The target is the bacterial cold shock protein CspA.

Target sequence: MAIGTVKWFNPVKGFGFITPDEGGSDAFVHISAVERAGLSTLQEGQRVNYELQPGRNGKSSAENLSVSE

Starting nanobody binder, numbered sequentially along its chain: QVQLVESGGALVQPGGSLRLSCAASGRTFDIVIMRWYRQAPGKEREWVAYITLITDEPLYEDSVKGRFTISRDDARNTVYLQMNSLKPEDTAVYYCAADEGRSKYSPTYWGQGTQVTVSS

A model of the two together, with the target as the first chain:
């Protein structure tokens, strides 16, 4: 379980990135993961909980999102 | 900075199969999504499938689920669309598109299209 802040999300293109609180590379987030979390989009600066899944080219994907209060 | 070239379009009979390719060249390292769209004569362009290049997660438009499969060959910077059980309604020009993850303002890159015709 990780916590981070939405760096940006483009709902038209269907993806964005989350800046992890613990540092490191930004996490990629796809709109399908946003929709599975019951959200239509993400807002810049929004606090979210997520799980990192390893990806290609040194990038990771954020899954199992929830809004952090 | 990125060029996309589609290939593989052909005339096929209903029930047939066809595989489209989209080859990417240029500055491809920052591409995070590749997509297929199609446009039939007199209709608006519609999304068909996409694949995230970070985890290879595919997603499909409902009318093609179970018939079309998107995949990629990262070593060749190429994405494929395997089309099975083709119907006349699948007749269209198929376009490949790609998006970079550098900025929310980065342009979408488009190919020139490849014609698929499904007809008796």
């Amino acid at each position: 379980m990780a916590i981070g802040t939405v760096k940006w999300f483009n709902p038209v293109k269907g993806f964005g990135f989350i800046t992890p609180d613990e540092g490191g590379s930004d996490a990629f987030v796809h709109i399908s993961a946003v929709e599975r979390a019951g959200l239509s989009t993400l807002q810049e600066g929004q606090r979210v909980n997520y799980e990192l899944q390893p990806g290609r080219n040194g990038k990771s994907s954020a899954e199992n999102l929830s809004v952090s209060e | 900075q990125v060029q996309l070239v589609e290939s593989g379009g052909a005339l096929v009979q209903p029930g047939g199969s066809l595989r489209l390719s989209c080859a990417a060249s240029g500055r491809t390292f920052d591409i995070v999504i590749m997509r297929w769209y199609r446009q039939a004569p007199g209709k608006e362009r519609e999304w068909v499938a996409y694949i995230t290049l970070i985890t290879d997660e595919p997603l499909y438009e409902d009318s093609v689920k179970g018939r079309f499969t998107i995949s990629r060959d990262d070593a060749r910077n190429t994405v494929y669309l395997q089309m099975n059980s083709l119907k006349p309604e699948d007749t269209a020009v198929y376009y490949c598109a790609a998006d970079e993850g550098r900025s929310k303002y980065s342009p979408t890159y488009w190919g020139q299209g490849t014609q698929v015709t499904v007809s008796s």

All structures and effects on binding here are computed predictions, which only experiments could confirm.

Problem. The starting binder is the first template. Its Ile54 rests against target Phe28 and Lys59 and shares a backbone hydrogen bond with Arg56, while its Gly101 grazes target Trp8, Phe15 and Phe17. What comes of changing isoleucine 54 to asparagine and glycine 101 to aspartate?

Solution. The mutant ranks worse and has no reliable predicted pose. Polar groups may suit these aromatic surroundings poorly, but neither substitution can be blamed alone.

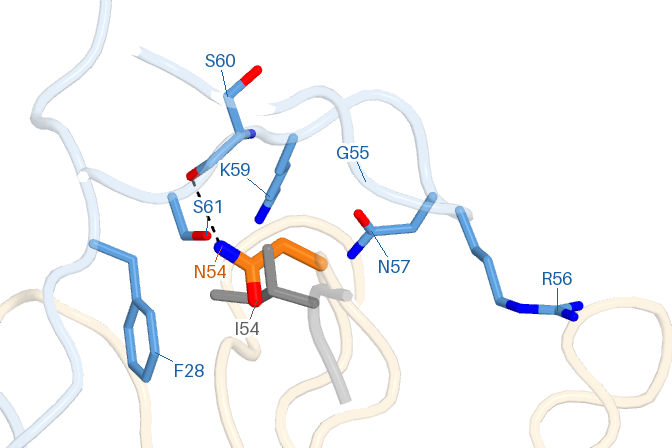
Isoleucine 54 to asparagine near target Phe28, Arg56 and Lys59, with the old side chain gray, the new orange and target residues blue. Throughout, dashed lines are the polar contacts of just the one model drawn; the discussion ignores those that don't recur across predictions.

Problem. Binder Asp56 forms a salt bridge with target Arg56. Does changing aspartate 56 to glutamate matter?

Solution. The ranking hardly moves, and the template stays. Glutamate keeps the bridge and lies against the arginine, while binder Arg72 loses its packing there. Either acid apparently reaches the charge.

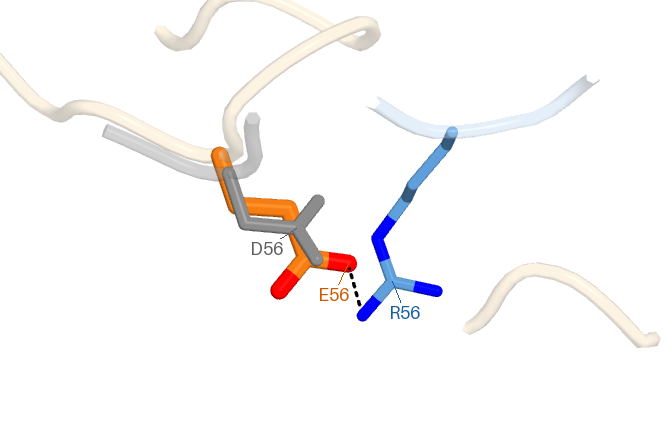
Aspartate 56 to glutamate beside target Arg56.

Problem. Binder Tyr50 packs and hydrogen-bonds with target His30, and binder Gly101 skims the aromatic patch. Binder Lys104 meets target Trp8, bonds through its backbone to Asn10 and pairs with Glu44. How do tyrosine 50 to serine, glycine 101 to leucine and lysine 104 to leucine fare together?

Solution. They rank far worse, and the binder cannot be placed with confidence. Leucine may crowd the space glycine leaves, though three simultaneous substitutions obscure the cause.

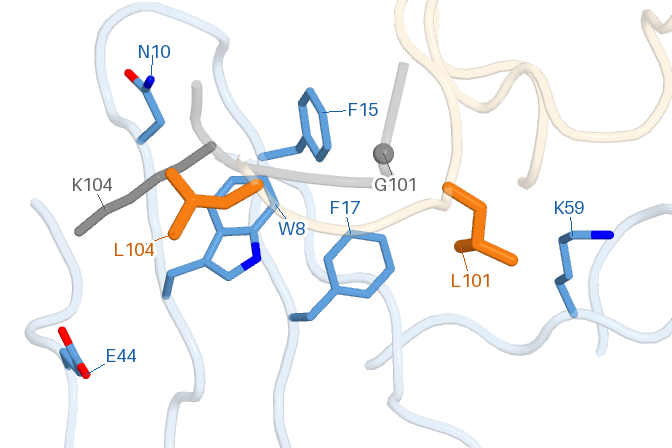
Lysine 104 to leucine and glycine 101 to leucine near target Trp8, Phe15 and Phe17.

Problem. Binder Leu53 only brushes target Arg56. What does leucine 53 to tryptophan do?

Solution. It ranks about level with the template, which is kept. The large ring merely grazes target Arg56 and Asn57, suggesting that this position has little target surface within reach.

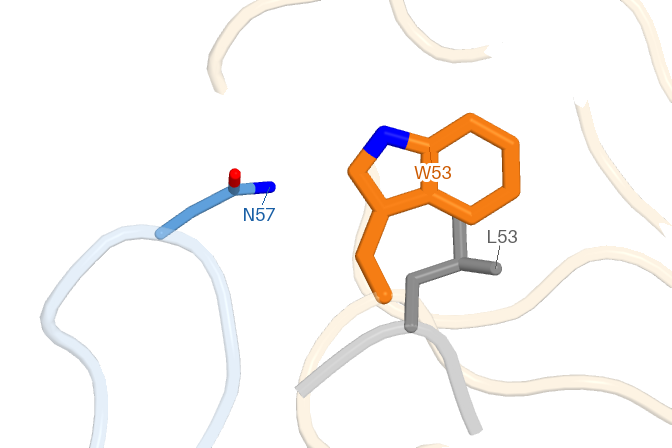
Leucine 53 to tryptophan near target Asn57.

Problem. Binder Thr52, in CDR2, sits against target Phe28 and His30. How does threonine 52 to leucine rank?

Solution. Far better, and this mutant becomes the template. Leucine touches the same rings, and its larger, wholly nonpolar side chain probably covers them more effectively. Elsewhere, binder Phe29 and Asp56 gain packing with target Lys59 and Arg56 respectively, while binder Ile33 leaves target Phe28.

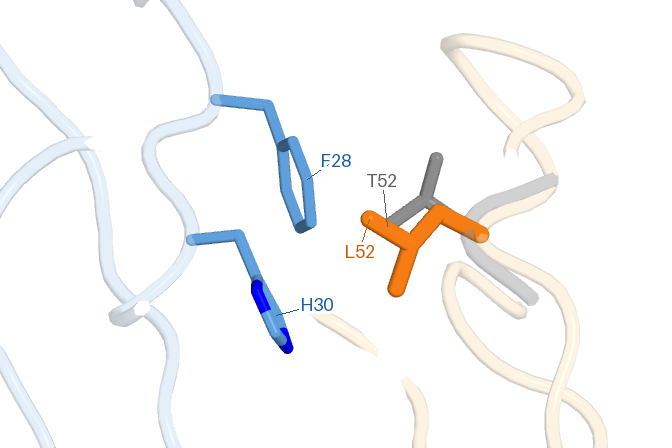
Threonine 52 to leucine against target Phe28 and His30.

Problem. Binder Leu52 covers target Phe28 and His30, binder Ile54 meets target Phe28, Arg56 and Lys59, and binder Gly101 skims the aromatic patch. What follows from leucine 52 to histidine, isoleucine 54 to tryptophan and glycine 101 to asparagine?

Solution. The ranking is far worse, with no trustworthy pose. Two new rings may fit badly around target Phe28, or the CDR3 loop may need glycine's flexibility.

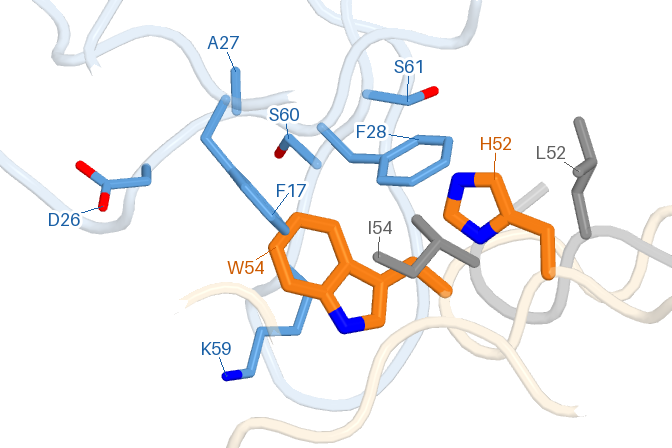
Isoleucine 54 to tryptophan and leucine 52 to histidine around target Phe17, Phe28 and Lys59.

Problem. Binder Phe29 holds target Lys59 through packing and a backbone hydrogen bond. What is the effect of phenylalanine 29 to glutamine?

Solution. The rank is essentially unchanged, so the template stands. Glutamine scarcely reaches the lysine, which suggests that these contacts contribute little.

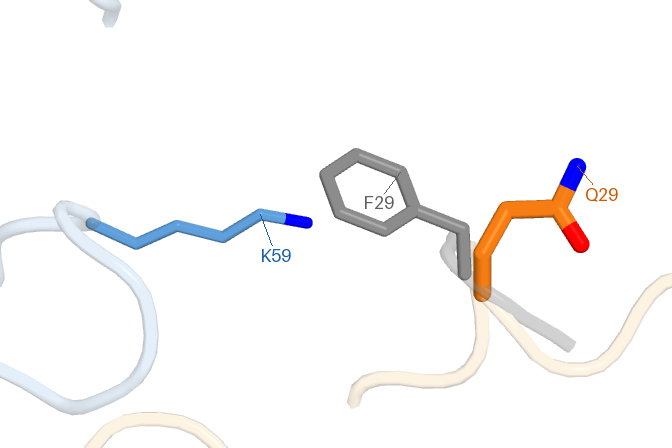
Phenylalanine 29 to glutamine beside target Lys59.

Problem. Binder Gly101 grazes target Trp8, Phe15 and Phe17, and binder Lys104 engages target Trp8, Asn10 and Glu44. How does glycine 101 to alanine with lysine 104 to threonine compare?

Solution. This pair ranks far worse. Alanine settles on target Phe17, but threonine keeps only a faint touch on Trp8, losing the hydrogen bond and salt bridge. Neighbouring contacts also shift, so either substitution may have unseated CDR3.

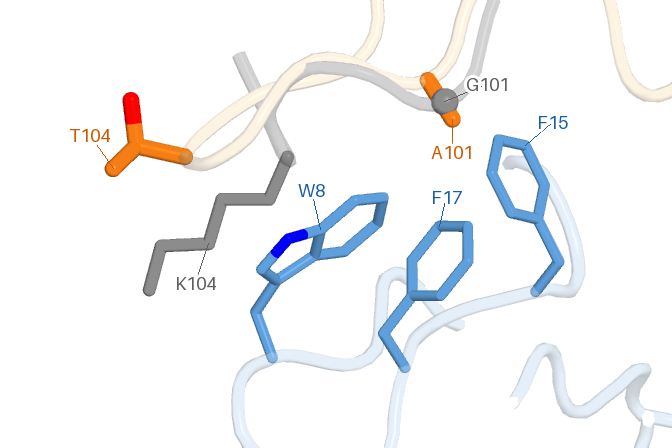
Lysine 104 to threonine and glycine 101 to alanine near target Trp8, Phe15 and Phe17, with the old binder laid onto the new pose.

Problem. Binder Ile33, in CDR1, lies on target Phe15. What happens on changing isoleucine 33 to glutamine?

Solution. The mutant ranks far worse. Glutamine keeps that contact and adds hydrogen bonds to target His30 and the Lys13 backbone, but binder Arg35 loses its own bond to that backbone. The new bonds probably fail to repay the cost of stripping water from an amide.

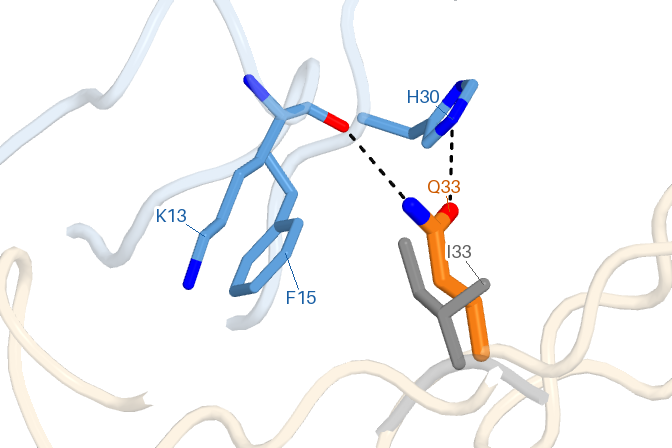
Isoleucine 33 to glutamine among target Lys13, Phe15 and His30.

Problem. Binder Tyr50 leans on and hydrogen-bonds to target His30, while binder Lys104 contacts target Trp8, Asn10 and Glu44. Where does tyrosine 50 to serine with lysine 104 to phenylalanine rank?

Solution. It ranks better, and both substitutions enter the template. Serine makes no lasting contact, whereas phenylalanine spreads over target Trp8, Phe9 and Asn10 and keeps the backbone bond. Binder Ile33 also regains target Phe28. Aromatic packing plausibly outweighs the lost Glu44 salt bridge, although this mutant does not separate the two substitutions.

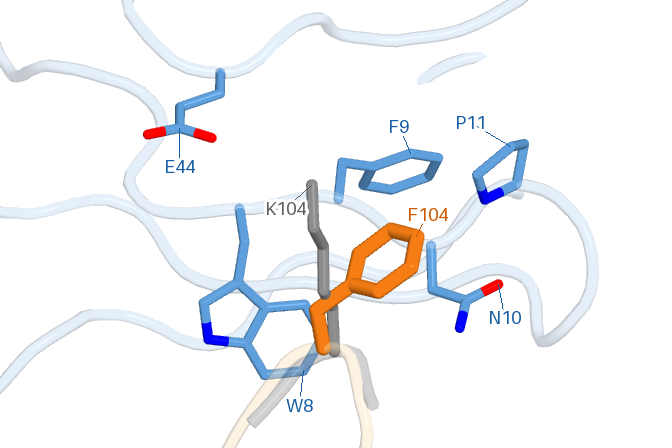
Lysine 104 to phenylalanine near target Trp8, Phe9, Asn10 and Glu44.

Problem. Binder Asp99 rests against target Phe15. What results from aspartate 99 to phenylalanine?

Solution. A far worse ranking results, without a dependable pose. The site may lack room for a ring, or may prefer a polar group beside target Lys13.

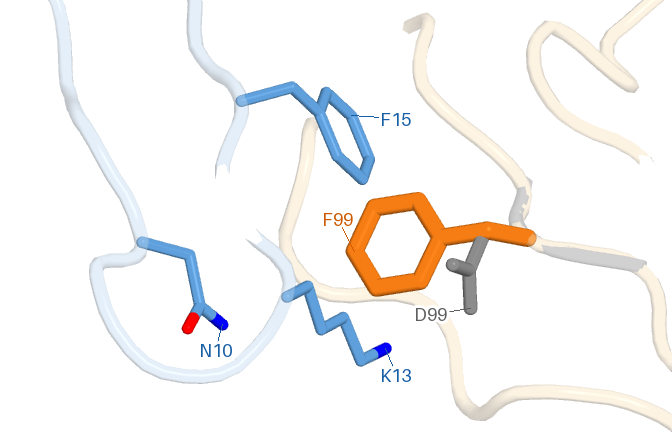
Aspartate 99 to phenylalanine near target Asn10, Lys13 and Phe15, with the mutant laid onto the template's pose.

Problem. Binder Ile54 touches target Phe28 and Lys59 and bonds to the Arg56 backbone; binder Glu100 hardly reaches target Phe15. How do isoleucine 54 to methionine and glutamate 100 to valine fare?

Solution. Together they rank worse. Methionine retains the packing but loses the backbone bond, valine stays peripheral, and binder Thr108 loses its hydrogen bond to target Lys13. Branched isoleucine may hold its loop in place better, though valine could share the blame.

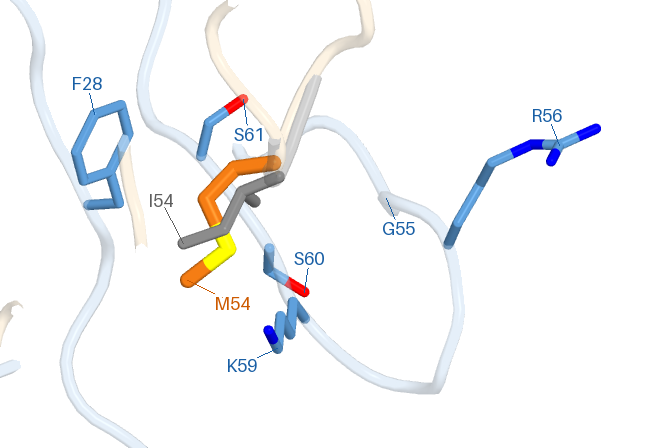
Isoleucine 54 to methionine near target Phe28, Arg56 and Lys59.

Problem. Binder Thr108 hydrogen-bonds to target Lys13. How does threonine 108 to aspartate affect the ranking?

Solution. It becomes far worse, even though aspartate forms a salt bridge with the lysine. Contacts shift elsewhere, with binder Ile33 leaving target Phe28 and binder Glu57 leaving target Arg36, but they do not clearly explain so large a drop.

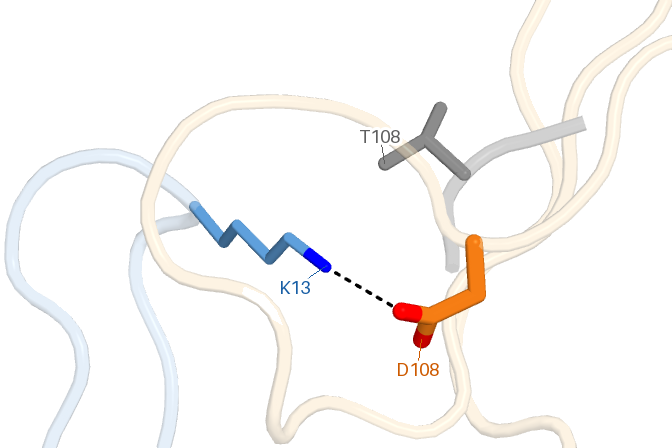
Threonine 108 to aspartate beside target Lys13.

Problem. Binder Pro107 brushes target Lys13, the hydrogen-bond partner of binder Thr108. What about proline 107 to glutamate with threonine 108 to tryptophan?

Solution. The mutant ranks far worse. Glutamate only skims the lysine, and tryptophan finds no stable partner. Losing the hydrogen bond, proline's rigidity or both may be responsible.

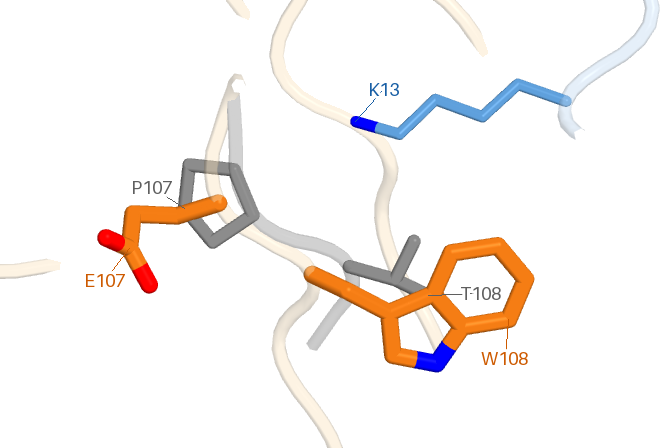
Threonine 108 to tryptophan and proline 107 to glutamate near target Lys13.

Problem. Binder Phe29 makes a backbone hydrogen bond to target Lys59, and binder Ile33 spans target Phe15 and Phe28. What do phenylalanine 29 to methionine and isoleucine 33 to aspartate bring?

Solution. They rank far worse, and no convincing pose emerges. A charge against two nonpolar rings is the likelier cause, since glutamine is tolerated at position 29 but costly at 33.

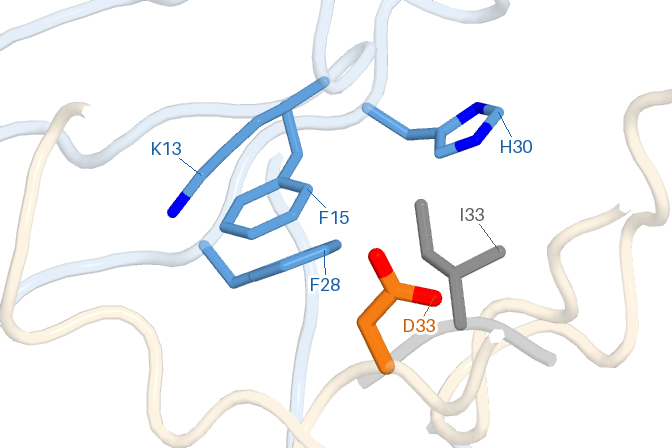
Isoleucine 33 to aspartate near target Phe15 and Phe28.

Problem. Binder Ser103 grazes target Trp8, and the backbone of binder Ser106 bonds to target Lys13. How does serine 103 to tryptophan with serine 106 to tryptophan rank?

Solution. Far worse than the template. Both rings reach target Trp8, with additional packing on Lys7 and Lys13, but binder Phe104 loses target Phe9 and Asn10, backbone bond included. The added bulk appears to displace an existing anchor.

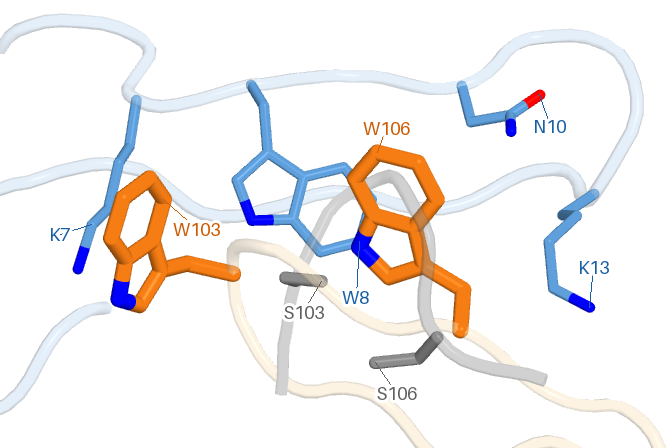
Serine 106 to tryptophan and serine 103 to tryptophan around target Lys7, Trp8 and Lys13.

Problem. Binder Asp99 touches target Phe15, and binder Phe104 covers target Trp8, Phe9 and Asn10. What comes of aspartate 99 to glutamine with phenylalanine 104 to tyrosine?

Solution. The result is roughly a tie, and the template is retained. Tyrosine reproduces phenylalanine's contacts, while glutamine lies against target Lys13 and Phe15. Either ring seems acceptable at 104, and a charge seems optional at 99.

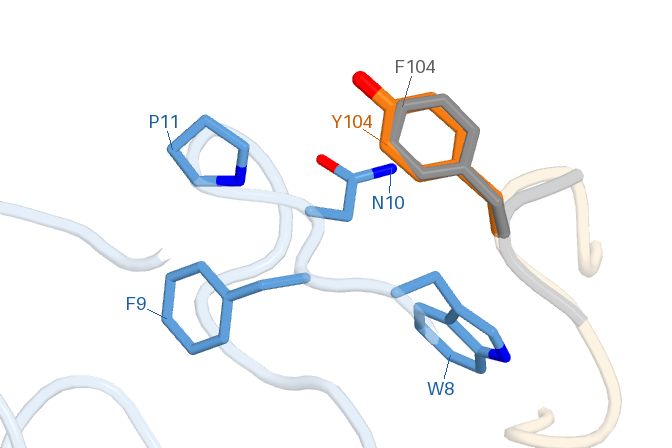
Phenylalanine 104 to tyrosine against target Trp8, Phe9 and Asn10.

Problem. Binder Thr55 skims target Ser61, binder Glu57 pairs with target Arg36 close to the like-charged Glu63, and binder Asp99 meets target Phe15. How do threonine 55 to glutamine, glutamate 57 to tryptophan and aspartate 99 to glutamate fare?

Solution. The mutant ranks better and takes over as template. Glutamine packs against target Phe28 and Ser61 and hydrogen-bonds to Glu63. Tryptophan makes little contact, removing both a salt bridge and a likely repulsion. The new glutamate keeps target Phe15 and adds packing and a salt bridge with Lys13. Longer reach at 55 and 99 may help, but the credit cannot be divided.

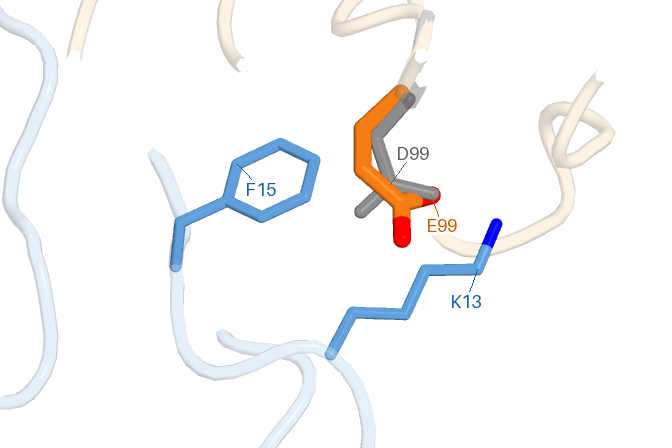
Aspartate 99 to glutamate beside target Lys13 and Phe15.

Problem. Binder Gln55 contacts target Phe28, Ser61 and Glu63, binder Glu99 meets target Lys13 and Phe15, and binder Phe104 covers target Trp8 through Asn10. What follows from glutamine 55 to threonine, glutamate 99 to aspartate and phenylalanine 104 to lysine?

Solution. These reversions rank far worse. Threonine only brushes target Ser61, and lysine regains target Glu44 but gives up packing on Phe9 and Asn10. Aspartate keeps glutamate's contacts, so positions 55 and 104 are the likelier causes.

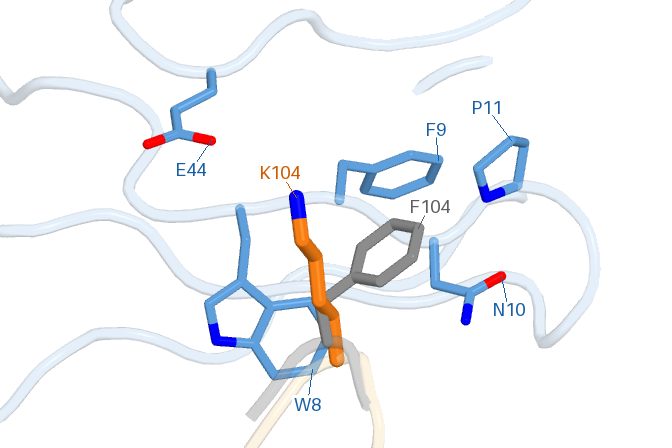
Phenylalanine 104 to lysine near target Trp8, Phe9, Asn10 and Glu44.

The best design ranks far better than the start and has a confidently predicted interface. It carries tyrosine 50 to serine, threonine 52 to leucine, threonine 55 to glutamine, glutamate 57 to tryptophan, aspartate 99 to glutamate and lysine 104 to phenylalanine.

Final sequence: QVQLVESGGALVQPGGSLRLSCAASGRTFDIVIMRWYRQAPGKEREWVASILLIQDWPLYEDSVKGRFTISRDDARNTVYLQMNSLKPEDTAVYYCAAEEGRSFYSPTYWGQGTQVTVSS

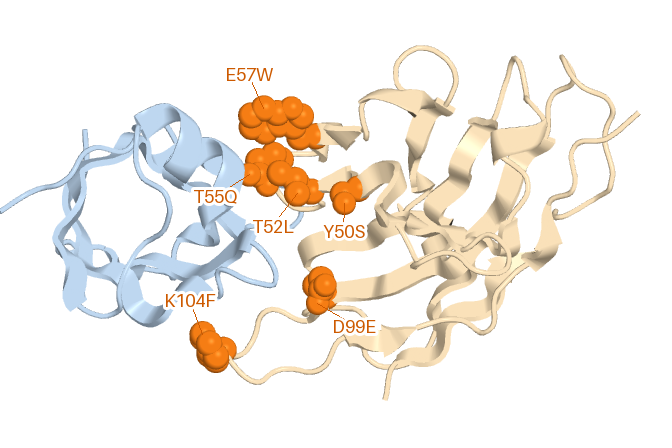
The final complex, with the target pale blue, the binder pale orange and side chains that differ from the start as orange spheres.

The predictions favor a binder that covers CspA's exposed rings with well-fitted nonpolar side chains. Binder Val32 and Ile33 cover target Phe15 and Phe28, binder Leu52 and Ile54 meet target His30 and Phe28 respectively, and an aromatic residue at binder position 104 lies along target Trp8 through Asn10. Only the gain from Leu52 is shown by a single substitution.

Around this core they favor polar residues: binder Gln55 reaching target Glu63, an acid at binder position 56 facing target Arg56, and an acid or glutamine at binder position 99 joining Thr108 beside target Lys13. They disfavor polar replacements for binder Ile33, phenylalanine at 99, aspartate at 108 and paired tryptophans at 103 and 106. Binder Gly101 seems best kept, although it is never changed alone. An added hydrogen bond, salt bridge or ring does not ensure better predicted binding, especially when it disturbs contacts already in place.